A lone tryptophan sits on a strand of the bacterial probable chemoreceptor glutamine deamidase CheD, beside a mostly helical surface of polar and nonpolar side chains. This site is the target of a 64-residue minibinder.

Target sequence: MKQTHVLGLSEWAVSNSPGEIICFGLGSCVGVFLYDKFKRIGAGAHIMTPSDKCGGFNIITAMISEMLLLGSQPLTIRARLVGGANIFSMESYCIGKRNVDSVKKDLKKMRILIESEDLGGNESRTARLNISTGELIVSTPQQKFHNHINN

Starting binder: MSEEERERQQRRFEQLYEIIMEAMQREGEPRYLELARRALRLMKRVVRGEEVSAEEVEAVRREL

Every gain, loss and tie below is a computed estimate, as is every structure. Each step makes substitutions in the incumbent, the best binder so far, and is judged against it.

## Step 1: positions 33 and 48

Problem: If we introduce L to M at position 33 and R to I at position 48, should we expect improvement?

Solution: Yes, a large improvement is expected, and both substitutions carry forward. On the binder's second helix, M33 rests against target L69, which L33 only grazed. I48 replaces a charged side chain against target W12. Either may improve nonpolar packing.

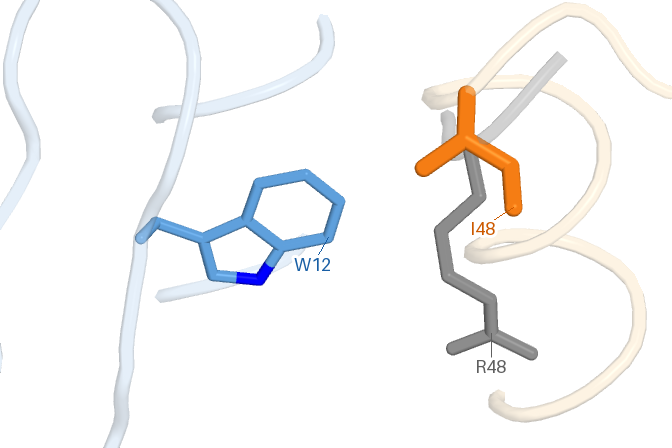
R to I at position 48 beside W12, with the old side chain gray, the new orange and the target's residues blue. Each close-up shows one of several predicted models, with close polar atoms joined by dashes; the description keeps to bonds found in a majority of the models.

## Step 2: positions 24 and 36

Problem: What's the likely effect of M to Q at position 24 and A to F at position 36?

Solution: Likely a large loss in binding, with no reliable pose. Binder M24 covers target L68 and L69, and binder A36 meets L69. Polar glutamine may suit these leucines poorly, or phenylalanine may crowd them.

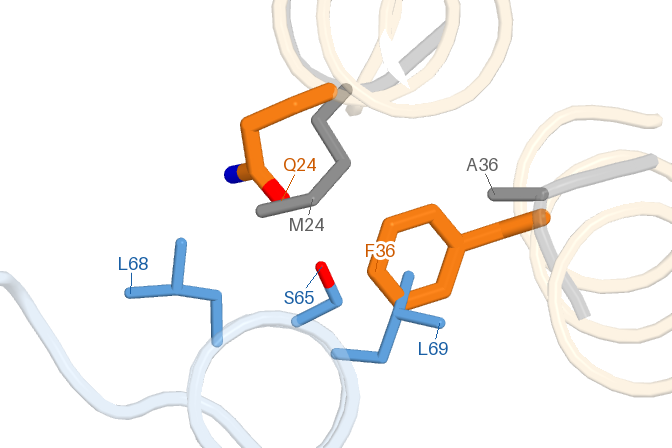
M to Q at position 24 and A to F at position 36, overlaid on the incumbent's pose near target S65, L68 and L69.

## Step 3: position 10

Problem: Is Q to M at position 10 better, worse or a tie?

Solution: Predicted far worse. Q10, on the binder's first helix, hydrogen-bonds to target N58. Methionine still touches N58 but lacks the amide, so the lost bond probably matters in this design.

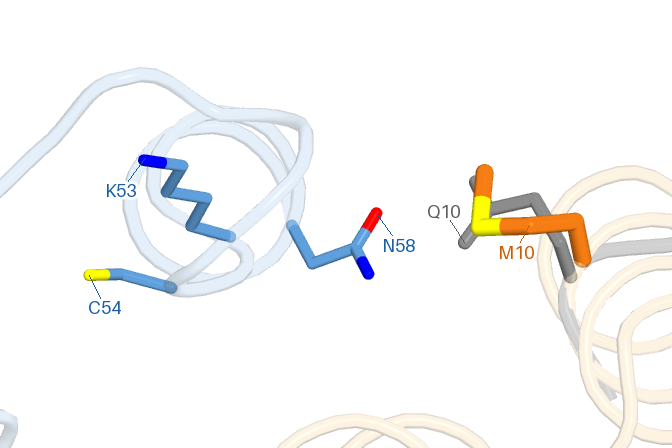
Q to M at position 10 near target K53, C54 and N58.

## Step 4: positions 33 and 47

Problem: How is binding affected by M to W at position 33 and V to R at position 47?

Solution: Very negatively in the prediction, which cannot place the binder with confidence. Binder M33 contacts target L69, while V47 nestles among target W12, N58 and I59. Extra bulk or a buried charge could be responsible.

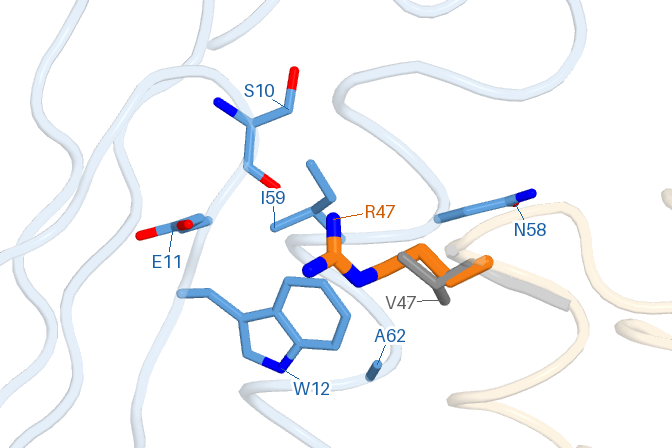
V to R at position 47, overlaid on the incumbent's pose near target W12, N58 and I59.

## Step 5: positions 10 and 24

Problem: Should we expect improvement from Q to L at position 10 and M to L at position 24?

Solution: No, expect a steep decline. Binder L24 keeps the contacts with target L68 and L69, but L10 only brushes target N58. The missing hydrogen bond is the likelier cause.

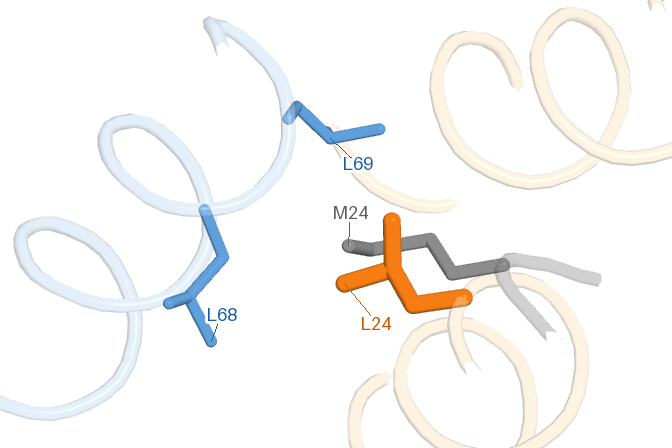
M to L at position 24 near target L68 and L69.

## Step 6: positions 6 and 44

Problem: What's the likely effect of R to Y at position 6 and K to T at position 44?

Solution: Likely a large loss, and the pose becomes uncertain. Binder R6 touches target K53, while K44 lies against target W12 and forms a salt bridge with E66. Short, neutral threonine cannot make that bridge, though tyrosine may also contribute.

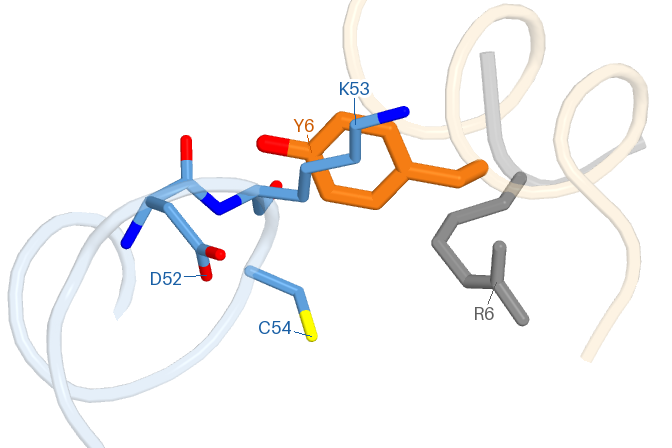
R to Y at position 6, overlaid on the incumbent's pose near target D52, K53 and C54.

## Step 7: position 24

Problem: Tag M to L at position 24, alone, as better, worse or a tie.

Solution: Predicted better, making this the incumbent. Leucine stays against target L68 but gives up L69, so contacts alone don't explain the gain. The result points to binder L10 as the liability in step 5.

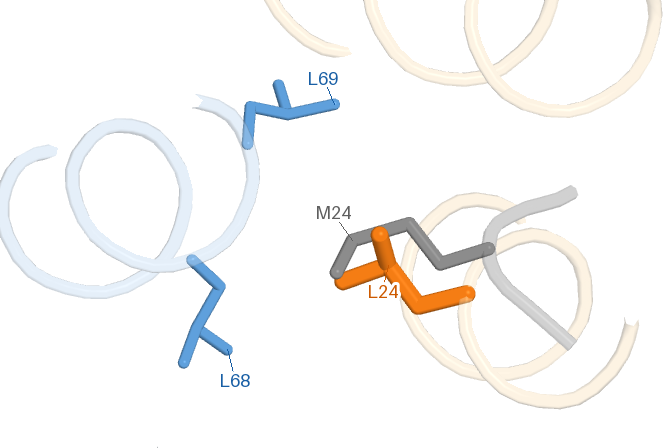
M to L at position 24 beside target L68 and L69.

## Step 8: positions 13 and 20

Problem: How is binding affected by F to L at position 13 and I to V at position 20?

Solution: Negatively, as modelled. Binder L13 keeps target N58 and T61 and adds F57, while position 20 still skims target S65. Binder E14 gains a salt bridge to target K109, but Q10 loses its hydrogen bond and M21 its packing on target L68. Neither substitution can be singled out.

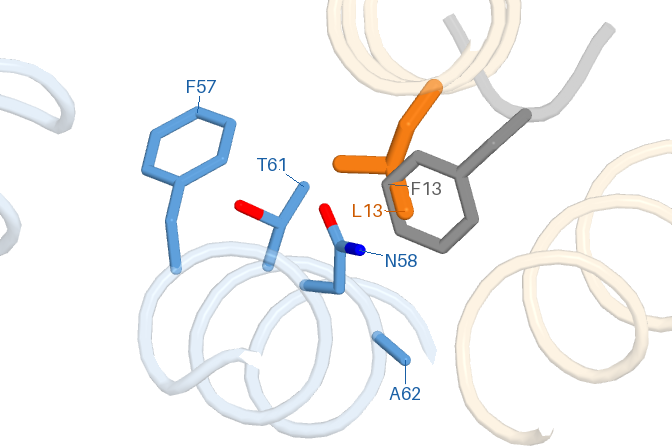
F to L at position 13 near target F57, N58 and T61.

## Step 9: positions 10 and 21

Problem: With Q to S at position 10 and M to L at position 21, should the binder improve?

Solution: No, expect a large decline, despite new contacts elsewhere. Serine seems too short to reach target N58, and binder L21 only grazes target L68, where methionine packed.

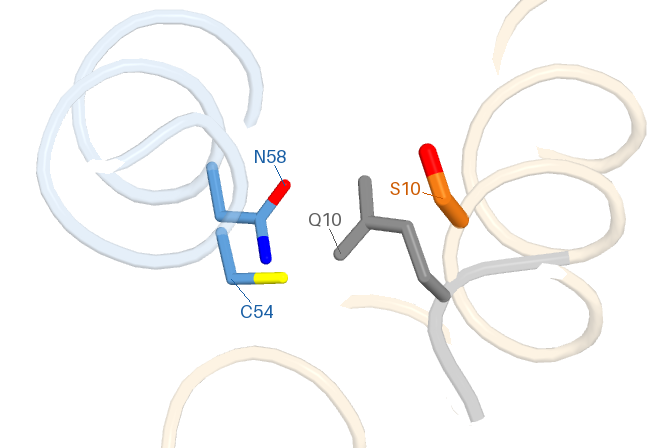
Q to S at position 10 near target C54 and N58.

## Step 10: positions 17 and 47

Problem: What's the likely effect of Y to L at position 17 and V to N at position 47?

Solution: Likely a large loss. Binder L17 keeps target T61 but loses M110, and N47 keeps target W12 but loses N58. The pose shifts and binder Q10's hydrogen bond disappears. Shorter reach at 17 or polarity at 47 may be responsible.

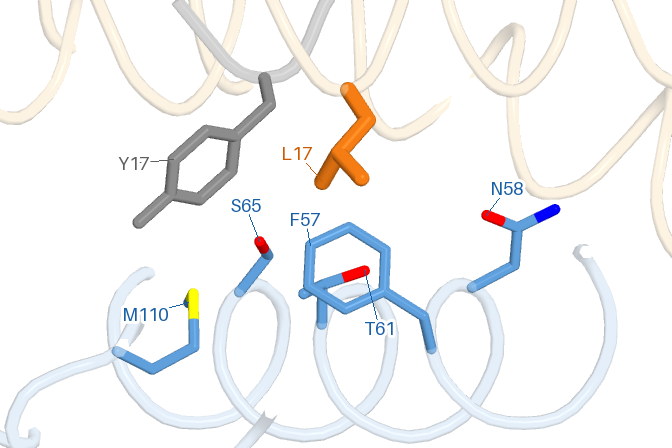
Y to L at position 17 near target T61 and M110.

## Step 11: positions 37 and 40

Problem: Is R to E at position 37 with L to V at position 40 better, worse or a tie?

Solution: Predicted far worse, without a dependable pose. Binder R37 skims target L69, and L40 lies across target E66 and L69. Valine may leave a gap, or glutamate may repel E66.

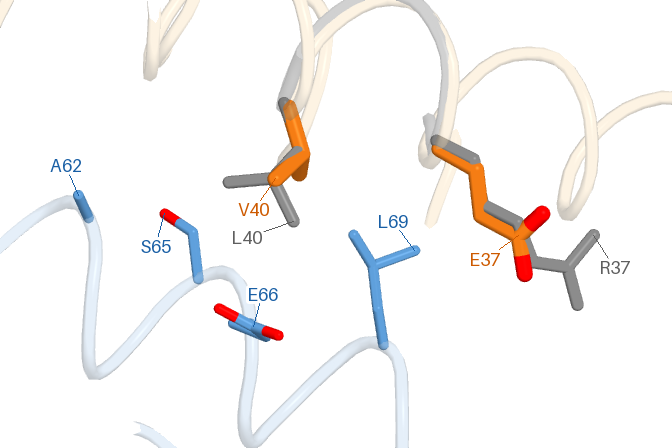
R to E at position 37 and L to V at position 40, overlaid on the incumbent's pose near target E66 and L69.

## Step 12: positions 17 and 43

Problem: How is binding affected by Y to S at position 17 and M to L at position 43?

Solution: Predicted binding suffers badly, and no clear pose emerges. Binder Y17 spans target T61 and M110, whereas M43 only brushes target T61, A62 and S65. Losing the ring is the more plausible cause.

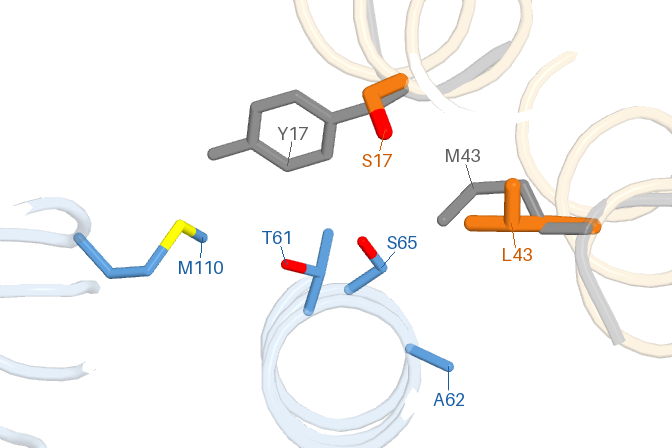
Y to S at position 17 and M to L at position 43, overlaid on the incumbent's pose near target T61, A62, S65 and M110.

## Step 13: positions 17 and 48

Problem: Should we expect improvement from Y to E at position 17 and I to S at position 48?

Solution: No, expect a sharp decline, with the binder's placement unresolved. Polar side chains replace those lying against target T61, M110 and W12, probably weakening hydrophobic packing.

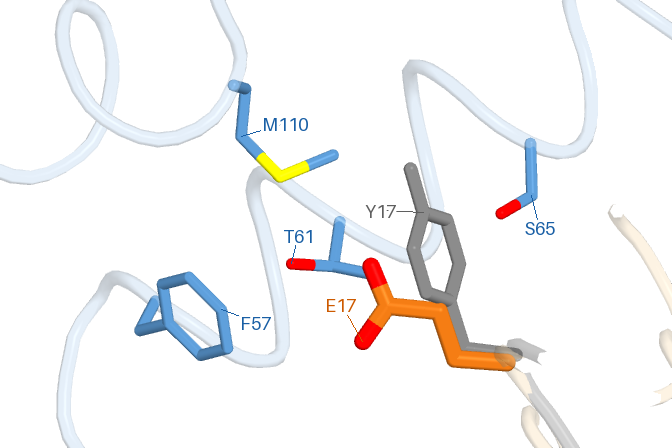
Y to E at position 17, overlaid on the incumbent's pose near target T61 and M110.

## Step 14: positions 40 and 47

Problem: What's the likely effect of L to F at position 40 and V to M at position 47?

Solution: Likely a large loss. Binder F40 adds target S65, and M47 trades target N58 for F57 and A62. However, binder Q10 loses its hydrogen bond, Y17 leaves target M110, and A36 leaves target L69. The larger side chains may unseat their neighbours.

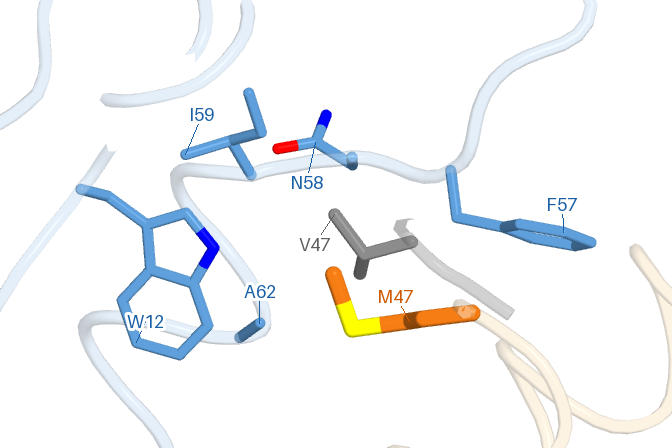
V to M at position 47 near target W12, F57, N58 and A62.

## Step 15: positions 13 and 48

Problem: Tag F to I at position 13 with I to A at position 48 as better, worse or a tie.

Solution: Predicted better, and both carry forward. Binder I13, Q10 and E14 now meet target F57, and binder R6 hydrogen-bonds to the backbone of target S51. These gains apparently outweigh losing Q10's bond to target N58 and the packing of positions 48 and 21 on target W12 and L68. Step 8 also reaches F57, so that contact alone is no explanation.

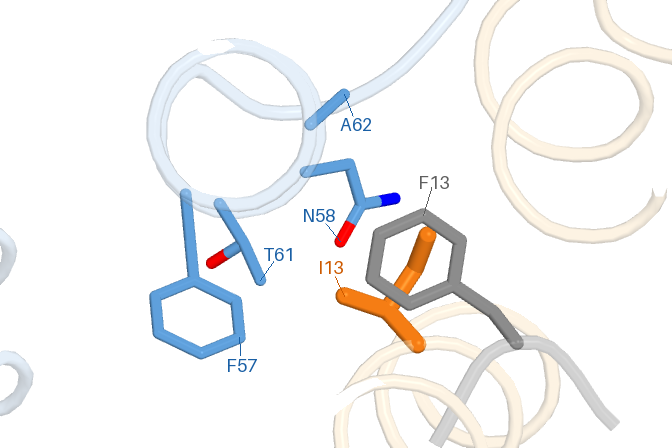
F to I at position 13 near target F57, N58 and T61.

## Step 16: positions 10 and 21

Problem: How is binding affected by Q to E at position 10 and M to F at position 21?

Solution: Hardly at all, as modelled, so the incumbent stays. Similarly sized E10 keeps the binder's contact with target F57. Binder F21 rests on target P74, which methionine only grazed, without a net benefit for the pair.

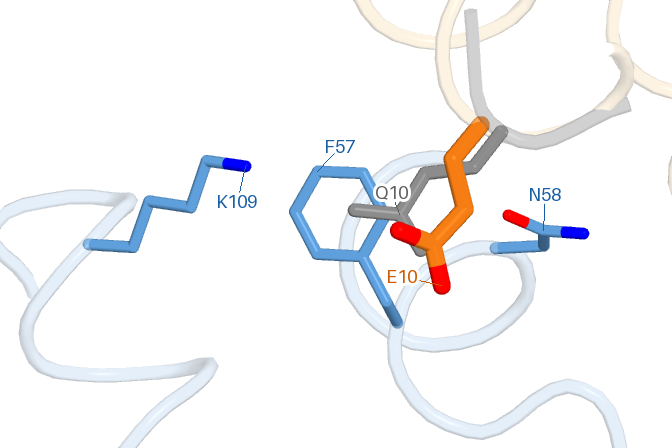
Q to E at position 10 near target F57, N58 and K109.

## What this target wants

The best design comes from step 15 and is predicted to be far better than the start: MSEEERERQQRRIEQLYEIIMEALQREGEPRYMELARRALRLMKRVVAGEEVSAEEVEAVRREL

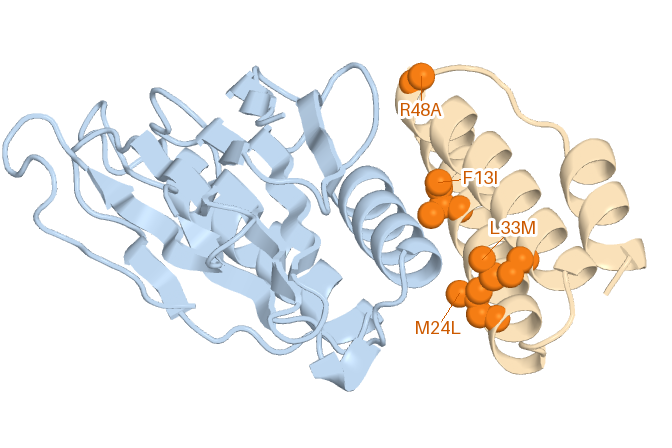
The final complex, with the target pale blue, the binder pale orange and side chains changed from the start as orange spheres.

On the binder's first helix, the predictions favor nonpolar I13 against target F57, N58 and T61, aromatic Y17 reaching target M110, and leucine over methionine at 24 against target L68. On the second, they favor small A36 and medium-sized L40 against target L69, M43 over target A62, and compact V47 beside target W12. Position 48 need not touch that tryptophan.

Polar contacts complete the modelled interface: binder K44 pairs with target E66, E14 with target K109, and R6 with the backbone of target S51. Glutamine suits position 10, with glutamate apparently tolerated once it faces F57.

The predictions disfavor removing the ring at 17, shortening K44, resizing L40, enlarging A36, putting polar or larger residues at 47, and replacing Q10 with a nonpolar or short residue while it bonds to N58. Most of these warnings rest on paired substitutions, so individual blame remains an inference.